A minibinder against a probable succinyl-diaminopimelate desuccinylase

The surface covered by this 75-residue helical binder is a patch of helices, loops and strand ends on a probable succinyl-diaminopimelate desuccinylase from Gammaproteobacteria. Structures and the effects of mutations alike are inferred by computation, not measured.

Target sequence: MNSTLSLTQKLLSFNTINPPGNEAECMQFLADYLKHKGFETKLHSFGEQRMNLLAWISGSKTGKPLGFTGHIDTVPLGKTPWKFDPFGHDIHGDKLYGRGVSDMKASIAAFIIACIQQQAALRNSTGVVLYLTGGEETGCDGAKALLAEEHVPEPGALIVGEPTNNYPIIGHKGALWLRCALKGKTAHGSMPSLGINAIYLAVDALGKIKDHSLGAPHPLMSSPTMNVSRIQGGENINSVPDYVHFDMDIRSVPNLPHQQISQQLAALLGESAVLTTLVDLPAVLTDEKHTWVRQVYQHCQALHQQPLEAKTMPYFTDASLLVPALGNPPCIVLGPGEPEQAHQTDEYCSIVKMEAAKTLYSKIISDWASA

Starting binder: MEKESRKIFKQLMDILEDISENIGDFTLAEIAALAEYFLEEAEDLDPDEYREILTSLIEVIDKKLEFEEGDEDED

Computed backbone of the complex, before any changes:
């Protein structure tokens, strides 16, 4: 497995569909492969057959290494039958097919091969660190567990290998998922005035939520959004219900921190509403003027043969957890694969663009080693 | 073996045909990056097959150069 394509095909052969994830076998393969190629490796279990991998090449220079992060878990196949075996790694023309090829096993393979090819340069630099995670698709479970370990190295810059068709992305929206619980008082349904109906408390709360503005839009990410996605309550038809909850999916922007959103909603809903955080993944944004970001953009502009504007994306990555916990490095989302192919039936990645990503990563590594 | 060599040759030719049919989907720099991959994969091919791969890659590059000249003239 000396090519990006062959390593990608090997990674696709592992069923890492989450849930349940089953990342351990794939991570053990990667640890053994990388160790044989001259990396240091450290495996970290975070559940039954759940595994993260930290891998690095130590450099001779003092300073923070170049970082790369990627997840090896994938999403379920859906209900539509696949035309190409999701674990078969079939090639048809320029397309490699398989669940996870675009999201995001191809970028992991491409970055690894670029590191192997640049190994001498990396050893004469500050080095490189790979944060290879499981559990990303269910709310960054692996990244959370990785960060609970002692002495996780801080990178000087971070690449997130999610599929961007090799376009650089300088940030993404956050995700704040909240549960609002409302408590009433039971009573016999024939005597409702003796109780406090929790469903009617939820109607009042939802009325306030429906028209609430979270805040101003962000110049690069547009408006934050809030969607009530679930409501549940009541036990039996002849009783006044004493409990209801509803769930809110909030997509945030950097100028509206999650703590501020929670405080707004607590004030709006009052003391009777109990807010519980289900998911807290902050927005990520890097200054487009950062020297490293401009160097990455230079290579991407050469690849695409056009000037490129700063862009963001609406979905979260492990960067929400890794960036703030690891010293706020500049962060770019950059990987092969079509964003539209992520999570789709008959997912594919272009072999040409996969190899272009390896070359792009190699140039980024070369710049890092020269600094 | 001989069966594996023939499979590799067919795969490389299929990639080139697909690129050629969809030339607007790729930049010259993306196609150029493929050359390194092709040299590595074609290492053990029969000399005539190796020559055919290189000839076909050159033809795809020439097609892309013509496509970009036409595209640049169009605004």
């Amino acid at each position: 497995m000396n090519s990006t394509l062959s390593l990608t095909q090997k990674l696709l052969s592992f069923n890492t569909i989450n849930p349940p994830g089953n990342e351990a076998e794939c991570m053990q393969f990667l640890a053994d492969y990388l160790k044989h190629k001259g990396f240091e490796t450290k495996l970290h279990s975070f559940g039954e057959q759940r595994m993260n991998l930290l891998a690095w090449i130590s450099g001779s220079k003092t300073g923070k290494p170049l970082g790369f992060t990627g997840h090896i878990d994938t999403v379920p196949l859906g209900k539509t039958p696949w035309k190409f075996d999701p674990f078969g790694h079939d090639i048809h023309g320029d397309k490699l097919y398989g669940r996870g090829v675009s999201d995001m096993k191809a970028s992991i393979a491409a970055f690894i091969i670029a590191c192997i090819q640049q190994q001498a340069a990396l050893r004469n630099s500050t080095g490189v660190v790979l944060y290879l995670t499981g559990g990303e698709e269910t709310g960054c479970d692996g990244a959370k567990a990785l960060l609970a370990e002692e002495h996780v190295p801080e990178p000087g810059a971070l690449i997130v290998g999610e599929p961007t068709n090799n376009y650089p992305i300088i940030g993404h929206k956050g995700a704040l998922w909240l549960r609002c619980a409302l408590k009433g008082k039971t009573a016999h349904g024939s005597m409702p005035s003796l109780g406090i109906n929790a469903i009617y408390l939820a109607v009042d709360a939802l009325g306030k939520i429906k028209d609430h503005s979270l805040g101003a839009p962000h110049p690069l990410m547009s408006s934050p959004t809030m969607n009530v996605s679930r409501i549940q309550g009541g036990e039996n038809i002849n009783s006044v219900p004493d409990y209801v909850h509803f769930d809110m999916d909030i997509r945030s922007v950097p100028n509206l921190p999650h703590q501020q959103i929670s405080q707004q909603l607590a004030a709006l809903l009052g003391e009777s509403a109990v807010l519980t955080t289900l998911v807290d993944l902050p927005a990520v944004l890097t200054d487009e003027k950062h020297t490293w970001v401009r160097q990455v953009y230079q290579h991407c502009q050469a690849l695409h043969q056009q000037p490129l504007e700063a862009k963001t994306m609406p979905y979260f990555t492990d960067a929400s957890l890794l960036v703030p916990a690891l010293g706020n490095p500049p962060c770019i989302v950059l990987g092969p694969g079509e964003p539209e192919q992520a999570h789709q039936t008959d997912e594919y990645c272009s072999i040409v663009k996969m190899e272009a990503a390896k070359t792009l990563y190699s140039k980024i590594i070369s710049d890092w080693a020269s600094a | 073996m001989e069966k594996e060599s023939r499979k590799i040759f067919k795969q490389l030719m299929d990639i080139l045909e697909d690129i050629s049919e969809n030339i607007g989907d790729f930049t010259l720099a993306e196609i150029a990056a493929l050359a390194e991959y092709f040299l590595e994969e074609a290492e053990d091919l029969d000399p005539d097959e190796y020559r055919e791969i290189l000839t076909s890659l050159i033809e795809v590059i020439d097609k892309k150069l013509e496509f970009e000249e036409g595209d640049e003239d169009e605004d």

The target's Leu5, Ile351, Val352 and Ala356 offer nonpolar surface beside the charged Lys353 and Glu355. The binder's first helix meets the target loop at Gly93 and Asp94, and its second lies over the nonpolar patch. The loop between them reaches the target's Asp94, Val352 and Lys353, as well as the stretch from Leu303 to Gln305. Each step mutates the best design so far, the incumbent.

The first step examines F26E with Y37N, and the prediction is sharply reduced binding. In the starting binder, Phe26 rests against the target's Asp94, Val352 and Lys353, and Tyr37 against its Leu5 and Glu355. The variant cannot be placed reliably on the target. Trading two aromatic rings for smaller polar groups probably removes important packing, though their shares cannot be separated. The starting design remains the incumbent.

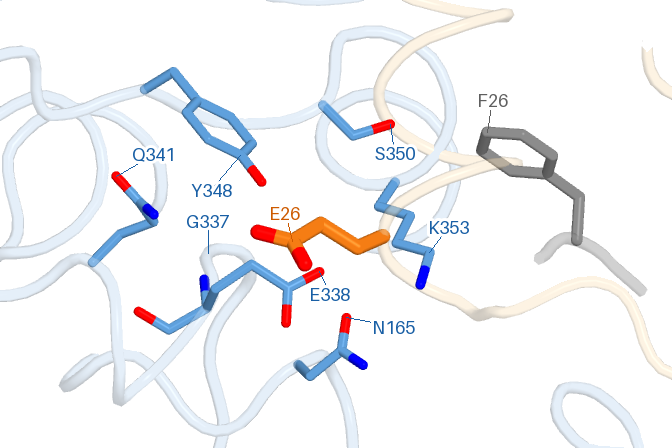
F26E is laid onto the earlier pose, with the old side chain gray, the new one orange, and target residues including Tyr348, Ser350 and Lys353 blue. The close-ups each come from a single predicted structure, whose polar contacts are dashed; some don't hold up in repeat predictions, and the text doesn't count them.

By the model's reckoning, the variant carrying I15L and Y37F is a stronger binder than the incumbent. Binder residue 15 shifts from the target's Ile351 to Gly93 and Asp94, while Phe37 keeps the tyrosine's partners, Leu5 and Glu355, and adds Ile351. A ring without a hydroxyl may suit this largely nonpolar corner, but either mutation could supply the gain. Both are carried forward.

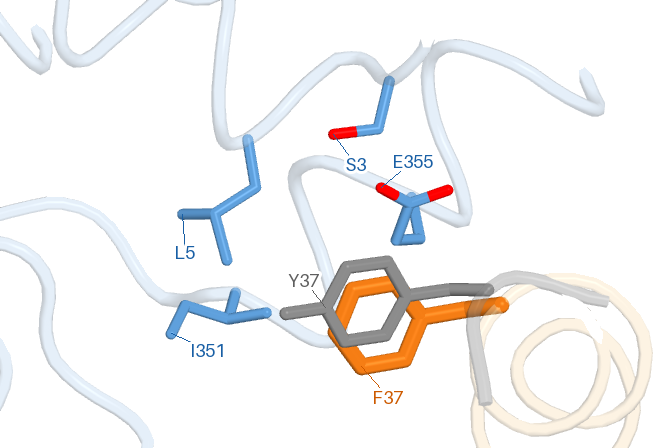
Y37F is shown with the target's Ser3, Leu5, Ile351 and Glu355.

Taken as a pair, S5D and D75N appear binding-neutral in the prediction. Neither binder position holds a lasting contact before or after, so the altered charges presumably have little to act on. The incumbent stands.

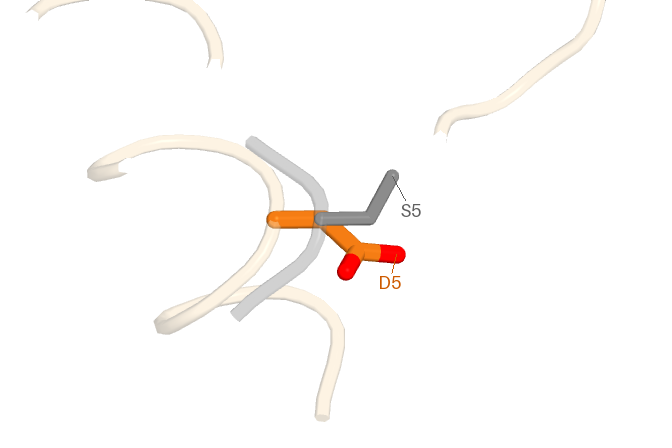
S5D is shown with no target residue near enough to draw.

The predicted affinity with I19V, A29P and A33I is improved. The binder's Ala33 only grazes the target's Ala356 and Thr359, whereas Ile33 sits against both and against Glu355, plausibly filling space that a methyl group leaves open. Pro29 retains alanine's contacts with the target's Leu303 and Gln305, near the start of the second helix, where proline is easily accommodated. Binder residue 19 moves from the target's Val352 to Asp94.

Elsewhere, the binder's Leu15 gains contact with Ile351, its Asp18 a salt bridge to Lys95, and its Asp25 a backbone hydrogen bond to Lys353. Its Leu34 parts from Glu355, and its Glu36 loses a salt bridge to Lys358. No single mutation can take the credit, and all three enter the incumbent.

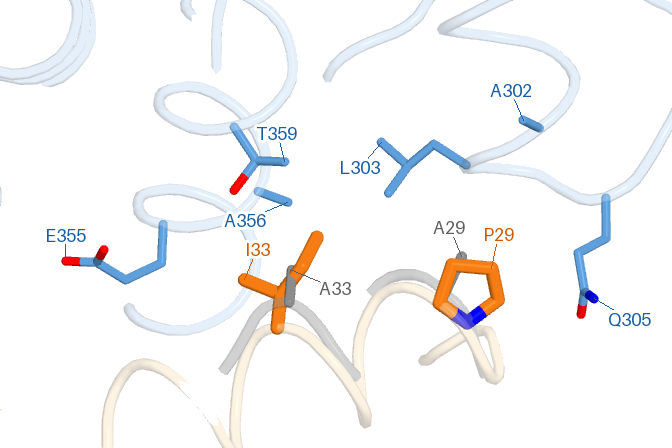
A29P and A33I are shown with target residues including Leu303, Gln305, Glu355, Ala356 and Thr359.

The combination of F9Y, F26Y and F38V seems to help modelled binding. The binder's Tyr26 preserves the ring's contacts with the target's Asp94, Val352 and Lys353 and adds a hydrogen bond to Asp94. That bond is an attractive explanation, although positions 9 and 38, which do not engage the target, could act through the binder's fold. The gain comes even as the binder's Leu15 leaves Ile351 and its Asp18 loses both packing against Asp94 and the salt bridge to Lys95. All three mutations are kept.

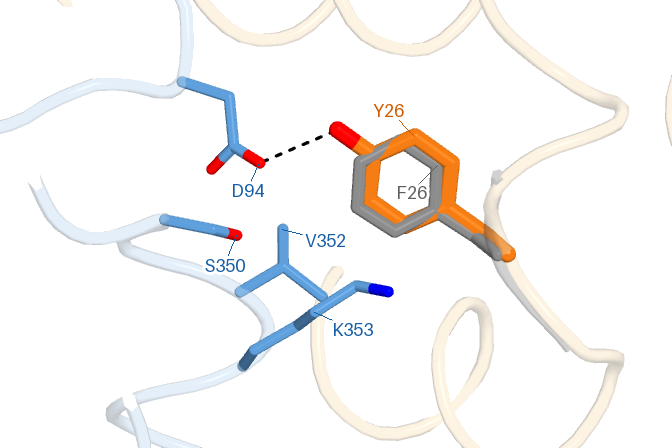
F26Y is shown with the target's Asp94, Ser350, Val352 and Lys353.

Computed against the incumbent, D18N, P29N and L34I are together negative for binding. The binder's Asn18 keeps its predecessor's contacts with Gly93 and Asp94, and its Ile34 still meets Val352. Asn29 gains a hydrogen bond to the backbone of the target's Ala302 but gives up Leu303. The binder's Val19 also loses Asp94, and its Asp25 the bond to Lys353. Lost nonpolar contact at position 29, or altered branching at 34, may unsettle the fit. The mutations are discarded.

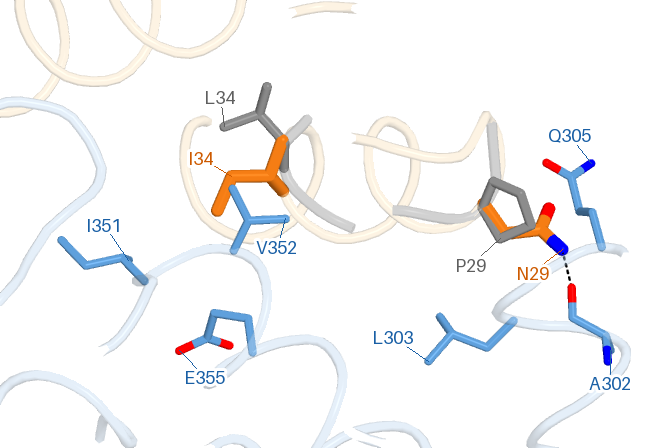
P29N and L34I are shown with target residues including Ala302, Leu303, Gln305 and Val352.

The next step examines Q11I with D73A, and the prediction is essentially unchanged binding. The binder's Ile11 settles against the target's Ile91, which glutamine only brushes, while position 73 stays unengaged. The added nonpolar contact is perhaps too peripheral to matter, and neither mutation is kept.

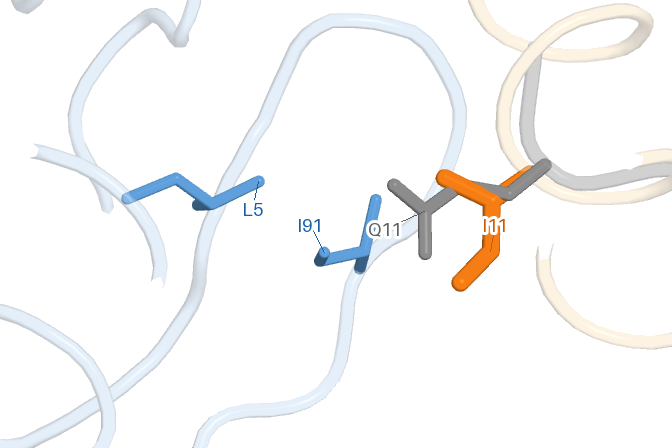
Q11I is shown with the target's Leu5 and Ile91.

As the model has it, the variant with D25N and E68A is about as good a binder as the incumbent. Binder residue 25 bonds to the target's Lys353 through its backbone, which asparagine supplies as readily as aspartate. Ala68 gives up only a glancing touch on the target's Gln305. The incumbent is retained.

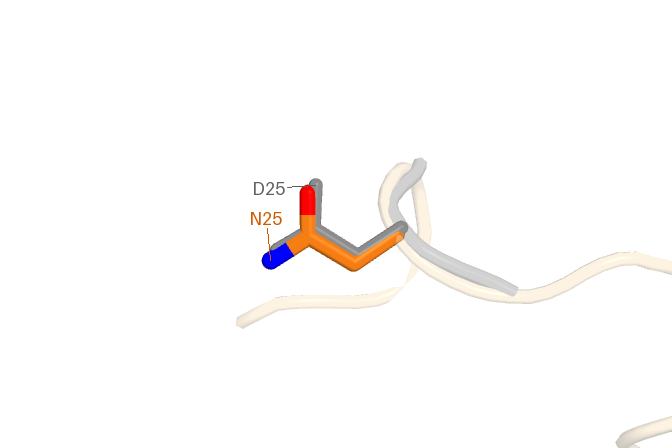
D25N is shown without target residues, none being close enough to draw.

Taken together, E30G and L34E appear to disfavor predicted binding severely. In the incumbent, Glu30 lies against the target's Leu303 and Leu34 against its Val352, but the variant finds no dependable position. Glycine removes a side chain and tends to weaken helices, while glutamate at 34 would bring charge to nonpolar surface. Either could be responsible, and both are dropped.

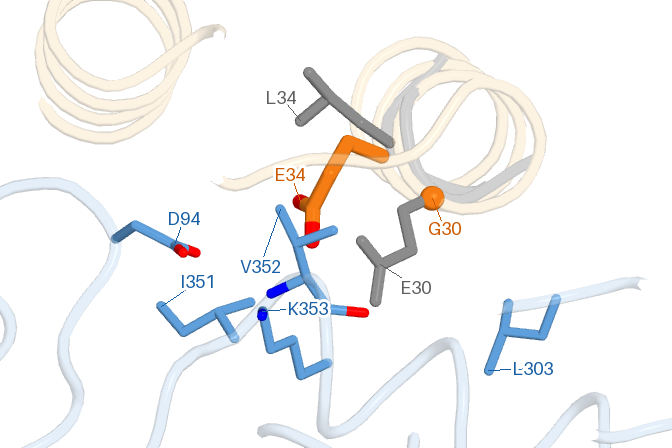
L34E and E30G are laid onto the earlier pose beside target residues including Leu303, Val352 and Lys353.

The expected affinity with E43A and E49L is effectively unaltered. Neither binder position makes steady contact with either side chain, which suggests that these glutamates play little part in recognition. The incumbent stays.

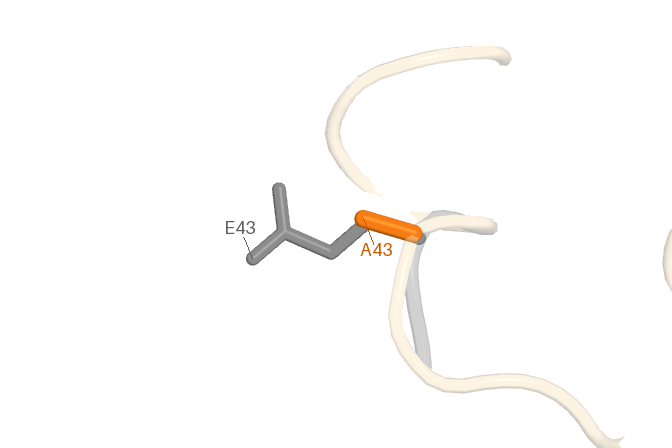
E43A is shown with no target residue within drawing range.

The set of E2S, K7R and D25N seems neutral for modelled binding. Binder positions 2 and 7 remain uninvolved, and Asn25 again preserves the backbone bond to the target's Lys353, reinforcing the inference that a charge at 25 is dispensable. None is adopted.

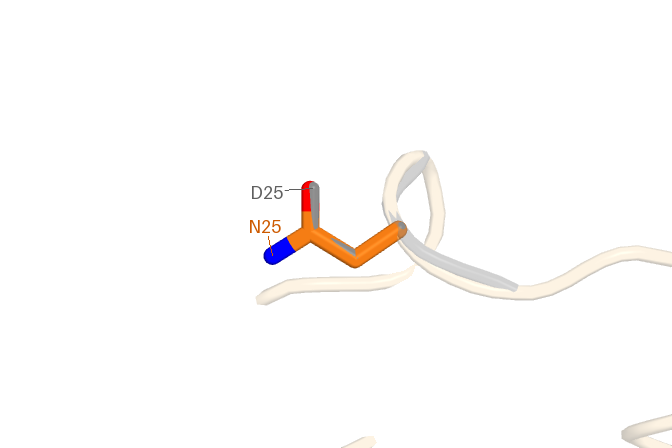
D25N is shown in close-up, with no target residue near enough to appear.

Computed against the incumbent, D25T, L28D and L34V come out negative for binding. Unlike asparagine, Thr25 loses the bond to the target's Lys353, perhaps because its branched side chain shifts the backbone. Asp28 keeps a backbone bond to the target's Gln305 and adds packing there, and the shorter Val34 still reaches Val352. Meanwhile the binder's Glu30 moves from Leu303 to Val352, and its Val19 loses Asp94. This suggests a changed seating that cannot be traced to one mutation, and the incumbent holds.

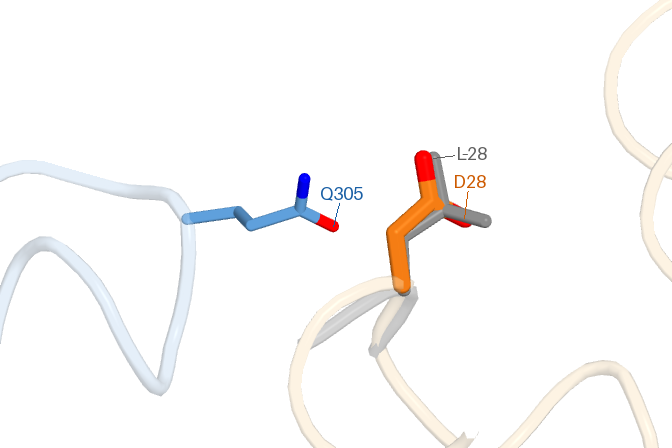
L28D is shown with the target's Gln305.

For V19I, E30L and E68Q, the prediction is greatly reduced binding. The incumbent's Val19 contacts the target's Asp94, its Glu30 contacts Leu303, and its Glu68 skims Gln305, but no trustworthy arrangement emerges for the variant. Earlier designs accommodate Ile19, and position 68 tolerates alanine, so suspicion falls on E30L, without proof. The contacts do not explain why leucine would fail beside Leu303. The mutations are set aside.

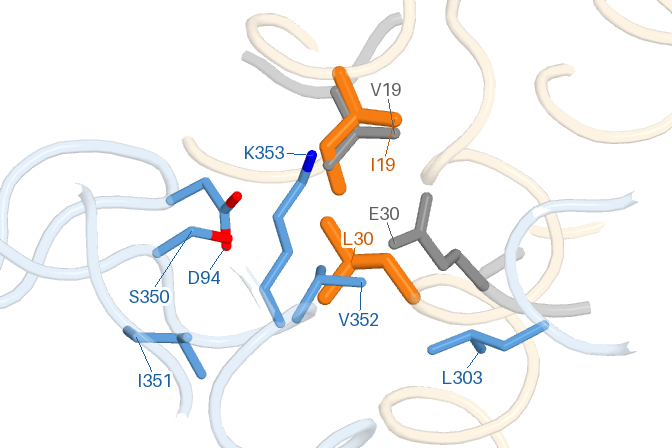
E30L and V19I are laid onto the earlier pose beside target residues including Asp94, Leu303 and Val352.

By the model's reckoning, the variant with A42T and E49L binds about as well as the incumbent. Neither position engages the target before or after. The binder's Leu15 regains the target's Ile351 without evident benefit, and the incumbent is unchanged.

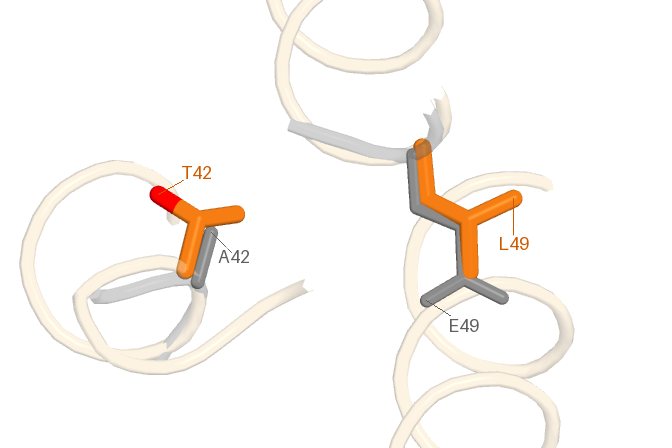
A42T and E49L are shown with no target residue close enough to draw.

The best design overall carries F9Y, I15L, I19V, F26Y, A29P, A33I, Y37F and F38V. It is predicted to bind far better than the starting design, and its interface is modelled with confidence.

Final binder: MEKESRKIYKQLMDLLEDVSENIGDYTLPEIAILAEFVLEEAEDLDPDEYREILTSLIEVIDKKLEFEEGDEDED

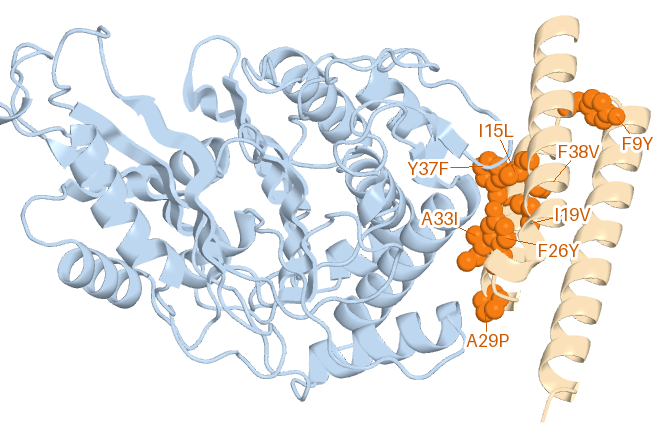
The whole complex is shown with the target pale blue, the binder pale orange, and side chains that differ from the start as orange spheres.

The predictions favor aromatic rings at two binder positions: tyrosine at 26, covering the target's Val352 and Lys353 while bonding to Asp94, and phenylalanine at 37, against Leu5, Ile351 and Glu355. Between them they favor isoleucine at 33 over the target's Ala356 and Thr359, leucine at 34 on Val352, and proline at 29 and glutamate at 30 beside Leu303. The binder's Leu15, Asp18 and Val19 hold the target loop at Gly93 and Asp94, while its Asp25, Thr27 and Leu28 supply hydrogen bonds involving backbone atoms. The salt bridges to the target's Lys95 and Lys358 appear expendable.

Because the mutations come in groups, each preference is an inference. On that footing, the predictions argue against replacing the rings at 26 and 37 with smaller polar groups, removing Glu30, or charging, shortening or rebranching Leu34.